Nanobody design against a dTTP/UTP pyrophosphatase

The target is a dTTP/UTP pyrophosphatase from Bacillota, possibly one domain of it: MTDNIKTNSKTADVILASASPRRRELLEQIGVKFRICVSDADESCDIKKPDELVRFLSEKKAESVFTENPESIVIAADTVVYLEGEGIMGKPKDDADAYRMISKLSGKVNEVYTGVTVADKDGKETFAVKTEVHFKKLSEEEIREYVSSGECSDKAGAYAIQGRACVFIEKIVGDYFNVVGLPLSPLYDILKKKGVPFWASTI

The starting nanobody, numbered sequentially along its chain, is: QVQLQESGGGLVQAGGSLRLSCAASGNNVSESMNGWYRQAPGKEREFVAAIIPDGYTFYADSVKGRFTISRDNAKNTVYLQMNSLKPEDTAVYYCASNNWDYWGQGTQVTVSS

Modelled complex:
Amino acid sequence: MTDNIKTNSKTADVILASASPRRRELLEQIGVKFRICVSDADESCDIKKPDELVRFLSEKKAESVFTENPESIVIAADTVVYLEGEGIMGKPKDDADAYRMISKLSGKVNEVYTGVTVADKDGKETFAVKTEVHFKKLSEEEIREYVSSGECSDKAGAYAIQGRACVFIEKIVGDYFNVVGLPLSPLYDILKKKGVPFWASTI
Amino acid sequence: QVQLQESGGGLVQAGGSLRLSCAASGNNVSESMNGWYRQAPGKEREFVAAIIPDGYTFYADSVKGRFTISRDNAKNTVYLQMNSLKPEDTAVYYCASNNWDYWGQGTQVTVSS
């Protein structure tokens, strides 16, 4: 028997507004039952501060999906990699761009920011989490081999901590799940207050 | 101050060849990634080829087997040998140096059918 004193039809429809397999897996990990509905909102903007950018984009994605699902709880997120002197690093356009990005990260501390917005009938809640990621200094051969693995595509900053790049990372300062793409601890607090059940079997 | 000057563009018939040059000053082309991008009218600039300090090369799929990037360290110059040219290769070609910190002004390549 679930221990949800407020479980009813109003708390059952949770939407993850993201196509990211990593975010899906993370949300499944904490036992939330949800469905996926991907935003097609235009994500172009001129925001240069990483915390402001991820907040804005997560809000835009959540609002787009919520407009079509006004009875649902919508979770949206956006993740960027920031490196001082380089700025915000998006996804690599090609392997040469991936090489360039990893070369810039080598031996330095980058910051991963994830913005999260939870929207429902009562409004929206938005937060951003920063985590430091400390790279070892890499040889050109190490970078080239990593780029050729195919792991770099579709990843902000051209790397994935849960993948092969883990051996390049000396340590992190902050939340590992934030680096993966969804900071589960603060998200849990919001969903708990909204009566979302956890630890439920997902089918 | 790093400066890049492209040359070797022009008009060529489909199936023909051109060799682009990017003469660099103020840097050393052997010490960073150097490469070529191109931009056709109304399209976004797209990657063509790159060479890194150890001599390894990257190519866009659309040019593999037809284009070859190389460099001459003594002349501080990067080359793009373009063979089997197609009308789709028509674009302004830009060289880039120092891990894309510096860019040339571009050279026009026009491939007629």

All structures and binding effects described here are computed predictions rather than measurements.

The first round makes A50T/F58Y in the nanobody's CDR2, where Ala50 grazes the target's Ala96 and Phe58 rests against its helical Asp95, Ala96 and Tyr99. Predicted binding is much weaker, and no reliable pose emerges. Both substitutions add bulk and a hydroxyl near Ala96, and either might disturb the fit.

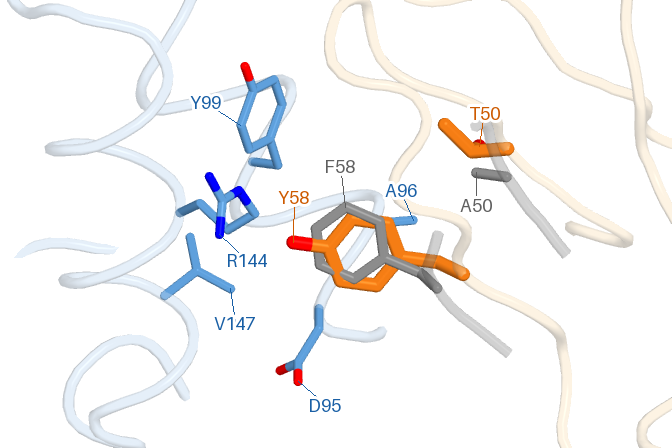
A50T/F58Y near target Asp95, Ala96 and Tyr99, with old side chains gray, new ones orange and target residues blue. Throughout, dashed lines are the polar contacts of just the one model drawn; some don't hold up in repeat predictions, and the text doesn't count them.

Round two tries Y56W/D101S. Binder Tyr56 lies against target Arg144, and Asp101 in CDR3 forms a salt bridge with target Lys104. Predicted affinity decreases, and the pose becomes uncertain. Serine cannot keep the charge pair, a plausible cost, though the larger ring may also contribute.

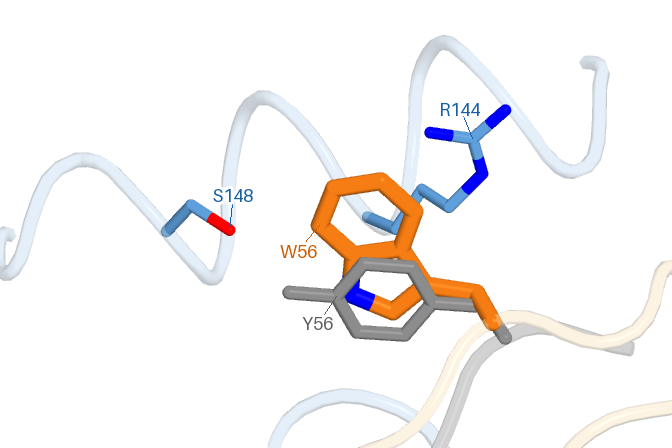
Y56W beside target Arg144 and Ser148.

Next, I52L/Y56F alters CDR2's Ile52, which touches target Tyr99 and Arg144, along with the ring against Arg144. The modelled interaction is essentially unchanged, so the parent sequence stays. Both new residues keep the old contacts, while binder Tyr37 gains a hydrogen bond to target Asp94 and binder Phe58 reaches target Val147. The hydroxyl of Tyr56 appears dispensable.

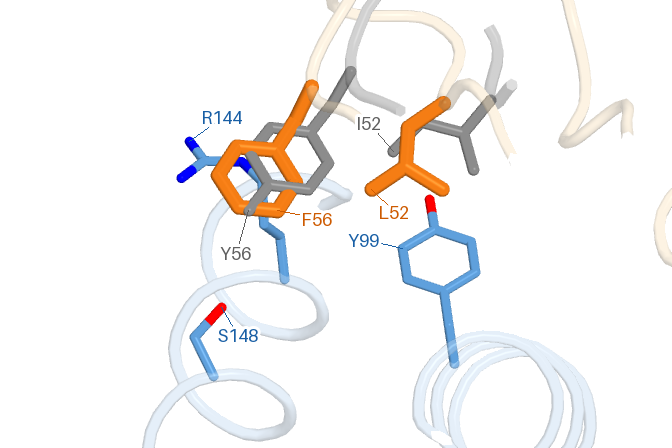
I52L/Y56F with target Tyr99, Arg144 and Ser148.

Y56A/F58Q replaces the binder's rings that cover target Arg144 and the patch of Asp95, Ala96 and Tyr99. The result is a large predicted loss, with no dependable placement of the nanobody. Removing both aromatic faces probably sacrifices too much packing.

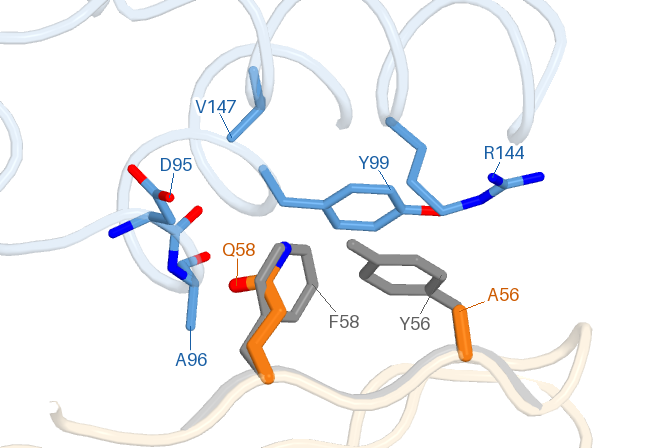
Y56A/F58Q laid onto the earlier pose, near target Asp95, Ala96, Tyr99 and Arg144.

In round five, P53S/F58R changes binder Pro53, which sits against target Glu140, and again Phe58 on the Ala96 patch. The modelled interaction gets far weaker and the binding geometry is unresolved. Serine may loosen the loop, and arginine may suit the partly nonpolar patch poorly despite the target's nearby Asp95.

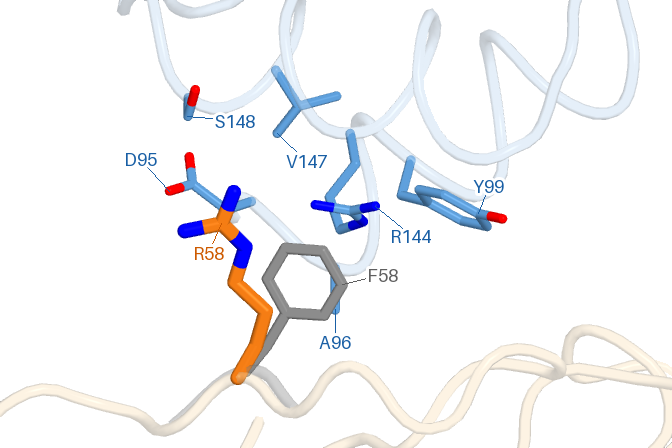
F58R laid onto the earlier pose, with target Asp95, Ala96 and Tyr99.

I52F/D54E pairs the position touching target Tyr99 and Arg144 with binder Asp54. This aspartate forms a salt bridge with Arg144 and a backbone hydrogen bond to target Glu140, whose negative charge lies close to its own. Predicted affinity falls sharply, leaving no trustworthy pose. Two larger side chains may crowd this part of CDR2.

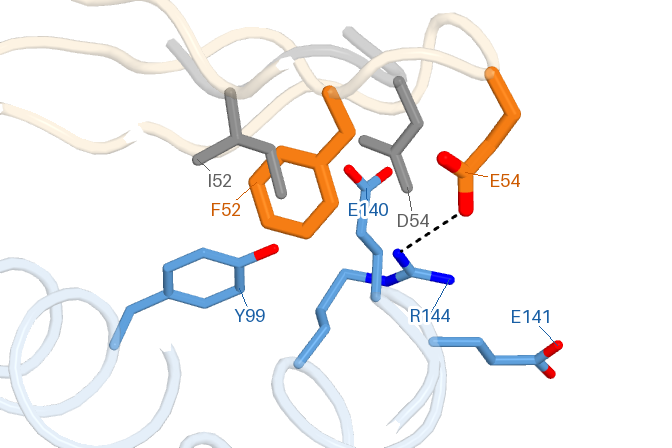
I52F/D54E near target Tyr99, Glu140 and Arg144.

Round seven, I52L/D54E, revisits the same binder residues facing target Tyr99, Glu140 and Arg144. Predicted binding is weaker. Leu52 keeps its packing, and Glu54 retains both the salt bridge and the like-charge clash, but the backbone hydrogen bond to Glu140 disappears. Since leucine was tolerated in round three, the longer acid is the likelier cause.

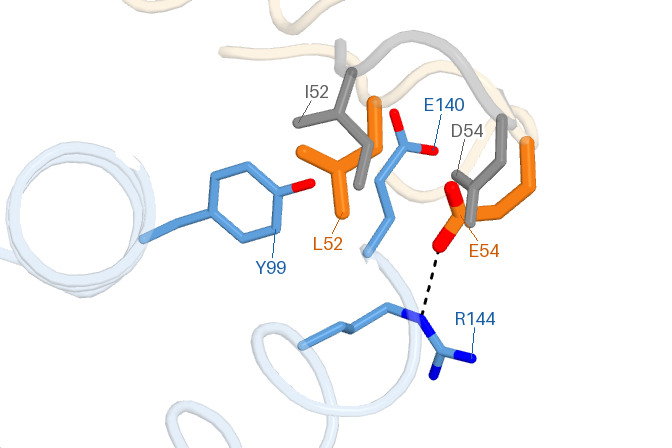
I52L/D54E with target Tyr99, Glu140 and Arg144.

Y56Q/N99V changes the ring on target Arg144 and CDR3's Asn99, which only brushes target Arg100, Ser103 and Lys104. A large predicted loss follows, and the complex cannot be modelled with confidence. Losing the flat face against Arg144 could be responsible, but so could a branched valine in the short CDR3.

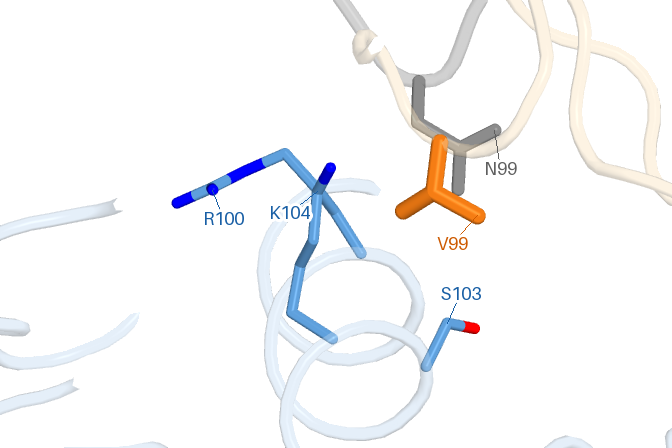
N99V beside target Arg100, Ser103 and Lys104.

Round nine makes I52V/W100T, shrinking the isoleucine against target Tyr99 and Arg144 and the CDR3 tryptophan against target Arg100. Predicted affinity increases, and this becomes the parent sequence. Val52 keeps only Tyr99, Thr100 still touches Arg100, and binder Asp54 now packs against Arg144 as well as pairing with its charge. A smaller residue 52 may let CDR2 settle better, although neither substitution is tested alone.

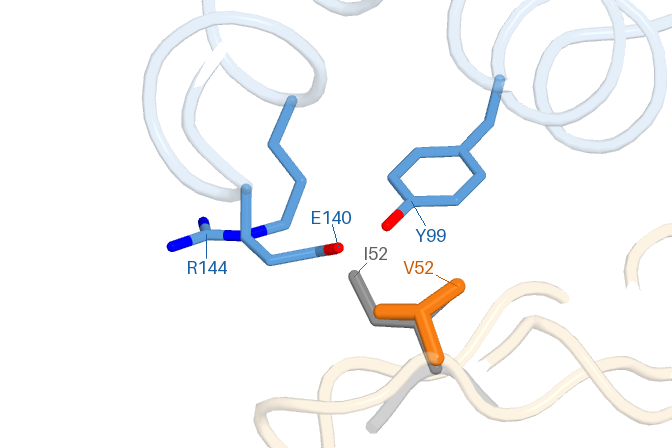
I52V with target Tyr99, Glu140 and Arg144.

M33L/D54E alters CDR1's Met33, now lying on target Tyr99 and Arg100, and the aspartate paired with target Arg144. The modelled interaction gets weaker. The nanobody shifts, with Leu33 trading Tyr99 for Ala96 and Glu54 leaving Arg144 to sit against the like-charged Glu140. Binder Tyr37 and Asn99 gain hydrogen bonds to target Asp94 and Asp97, but binder Phe47, Pro53 and Thr100 lose packing. Exchanging a salt bridge for repulsion probably contributes.

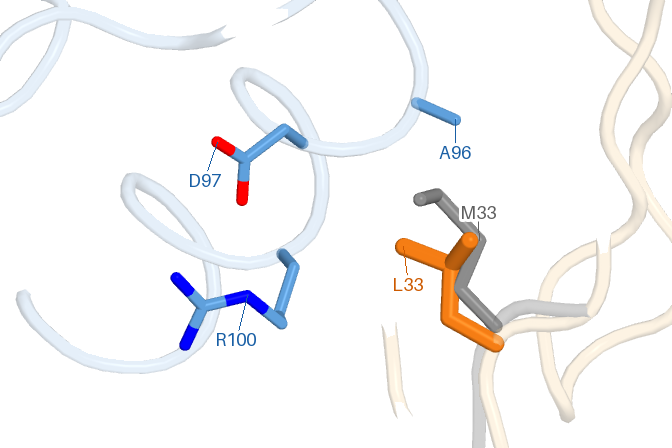
M33L near target Ala96, Asp97 and Arg100, with the old binder laid onto the new pose.

With D54P/N99S, the substitutions fall on the binder's partner for target Arg144 and the asparagine skimming target Arg100, Ser103 and Lys104. Predicted binding is far weaker, without a credible pose. Proline has no backbone NH to donate and may distort CDR2 directly after Pro53, while serine's part is unknown.

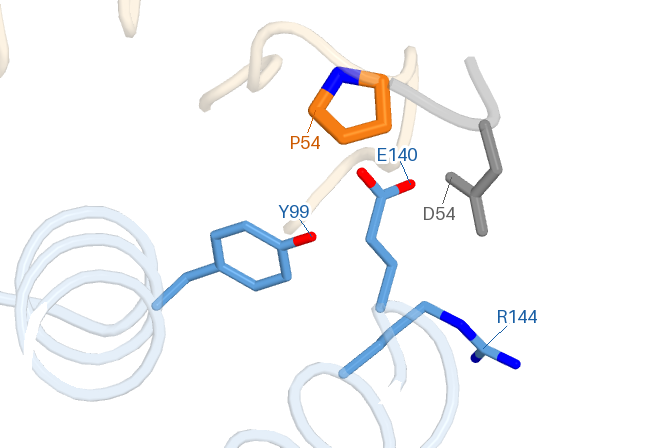
D54P near target Tyr99, Glu140 and Arg144.

Round twelve introduces V52T/D54S, where binder Val52 touches target Tyr99 and Asp54 pairs with target Arg144. There is a predicted gain, and both substitutions are carried forward. Thr52 keeps Tyr99 and hydrogen-bonds to target Glu140, which Ser54 also engages through backbone and side chain. The salt bridge and binder Pro53's contact with Glu140 are lost, so offering this carboxylate neutral donors appears to be worth more than pairing with Arg144.

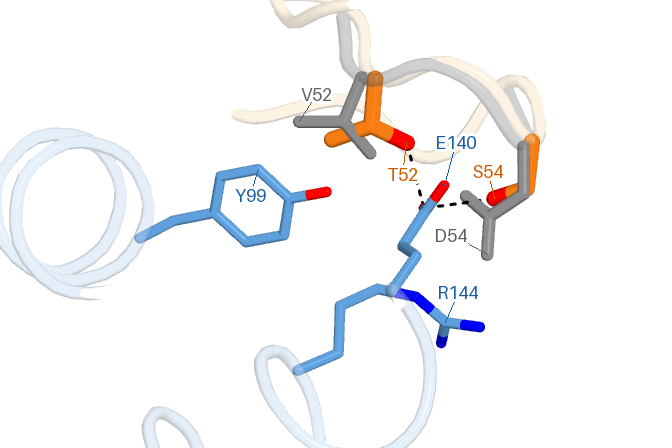
V52T/D54S with target Tyr99, Glu140 and Arg144.

N34T/N99L changes CDR1's Asn34, which has no persistent target contact, and the binder asparagine at the edge of target Arg100, Ser103 and Lys104. Predicted affinity decreases greatly. Thr34 also makes no lasting contact, and Leu99 packs against Arg100. These contacts do not explain the loss.

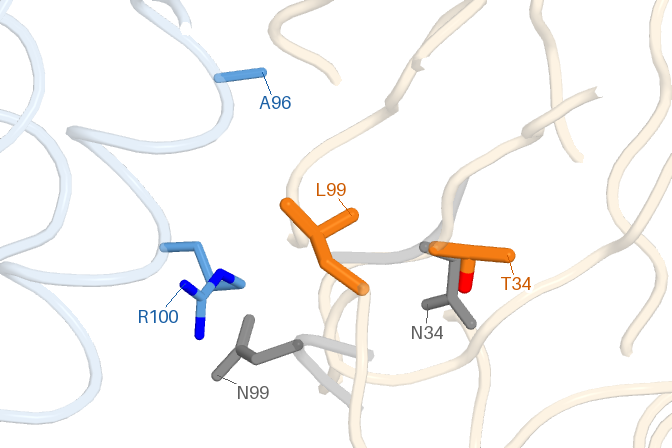
N34T/N99L near target Ala96 and Arg100, with the old binder laid onto the new pose.

F58Y/D101E modifies the ring on target Asp95, Ala96 and Tyr99, and the binder acid that pairs with target Lys104 close to target Glu86. Predicted binding holds about level, and the parent sequence is retained. Tyr58 covers the same patch, Glu101 keeps the salt bridge while clearing Glu86, and framework Phe47 picks up target Asp94. Preserving the ring and the charge seems sufficient, which casts suspicion on A50T in round one.

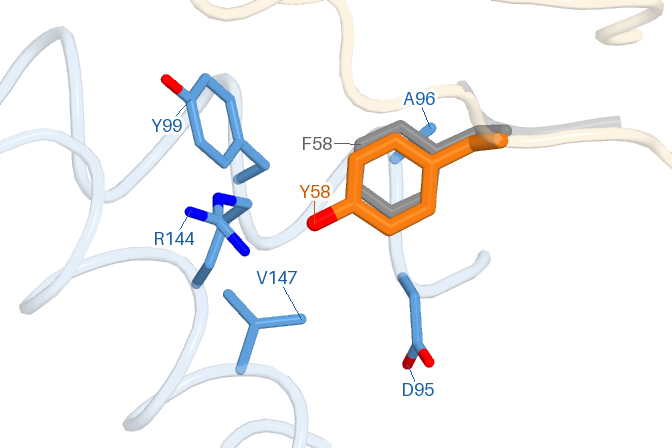
F58Y with target Asp95, Ala96 and Tyr99.

Round fifteen tries F58K/N98G, at the ring on the target's Ala96 patch and at CDR3's Asn98, which lightly touches target Lys104. The modelled interaction gets much weaker, and no clear pose remains. Lysine lacks the aromatic face that this patch seems to prefer, and glycine may make CDR3 too flexible.

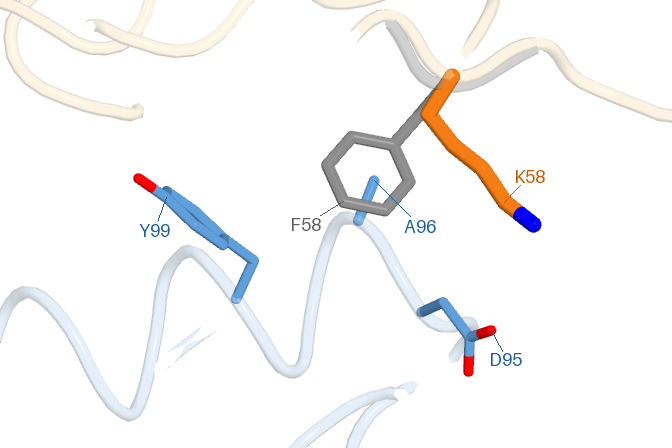
F58K laid onto the earlier pose, near target Asp95, Ala96 and Tyr99.

F58R/N99L again changes the ring over target Asp95, Ala96 and Tyr99, together with the asparagine loosely facing target Arg100, Ser103 and Lys104. The predicted loss is large and the nanobody's placement is uncertain. Each substitution has already accompanied a large predicted loss with another partner, so both are suspect.

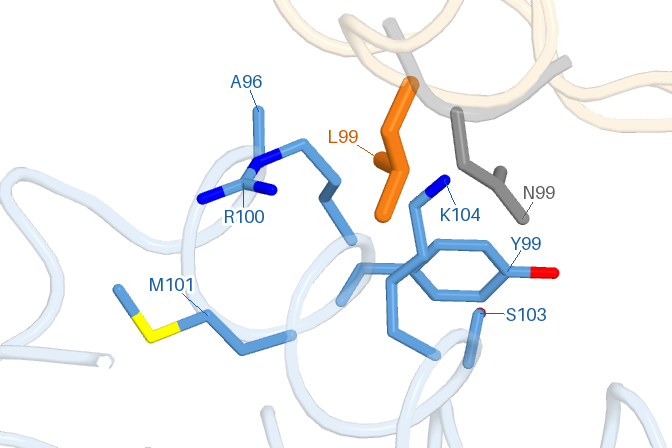
N99L laid onto the earlier pose, with target Arg100, Ser103 and Lys104.

N99F/T100W changes that same lightly engaged asparagine and restores tryptophan where binder Thr100 touches target Arg100. Predicted binding is stronger, and the pair enters the parent sequence. Phe99 packs against target Arg100, Ser103 and Lys104, Trp100 lies on Arg100, and binder Met33 and Pro53 regain target Ala96 and Glu140. A broad ring probably spans the long arginine and lysine side chains better than the smaller residues tried at 99, though tryptophan may share the credit.

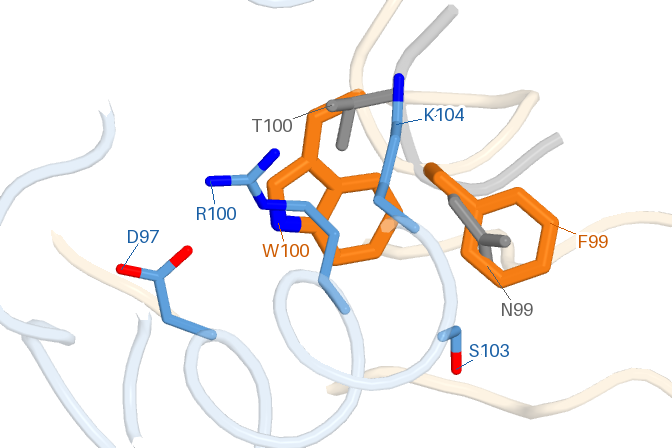
N99F/T100W with target Asp97, Arg100, Ser103 and Lys104.

This last design is the best overall, with a confidently modelled interface and far stronger predicted binding than the start, from which it differs by I52T/D54S/N99F: QVQLQESGGGLVQAGGSLRLSCAASGNNVSESMNGWYRQAPGKEREFVAAITPSGYTFYADSVKGRFTISRDNAKNTVYLQMNSLKPEDTAVYYCASNFWDYWGQGTQVTVSS

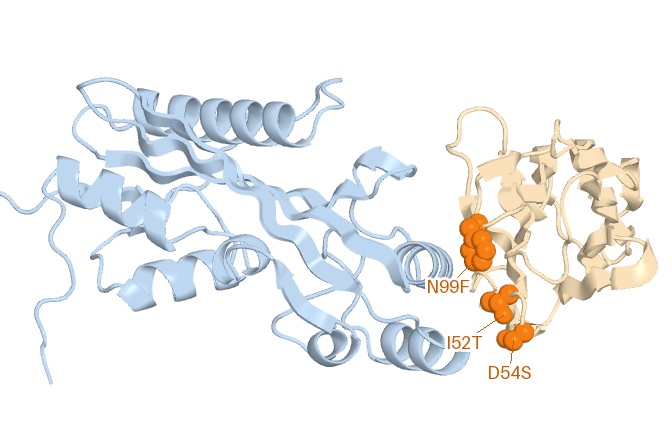
The final complex, with the target pale blue, the binder pale orange and side chains that differ from the start as orange spheres.

The predictions favor a binder that covers the target helix from Asp95 to Lys104 with aromatic and nonpolar side chains. Binder position 58 suits phenylalanine or tyrosine over Asp95, Ala96 and Tyr99, supported by the binder's Met33 and Phe47. In CDR3, the favored combination is Phe99 and Trp100 against target Arg100, with Phe99 extending to Ser103 and Lys104, and either acid at 101 pairing with Lys104. At the target's Glu140 and Arg144, the models prefer small hydroxyl-bearing residues at binder positions 52 and 54 to hydrogen-bond with the glutamate, Pro53 between them, and tyrosine or phenylalanine at 56 against the arginine.

The predictions disfavor nonaromatic residues at binder positions 56 and 58, phenylalanine at 52, glutamate or proline at 54, valine, leucine or serine at 99, and loss of the acid at 101. They also give reason for care at Asn34 and Ala50, despite little or no target contact. Every substitution was tested in a pair, so these preferences for single positions remain inferences.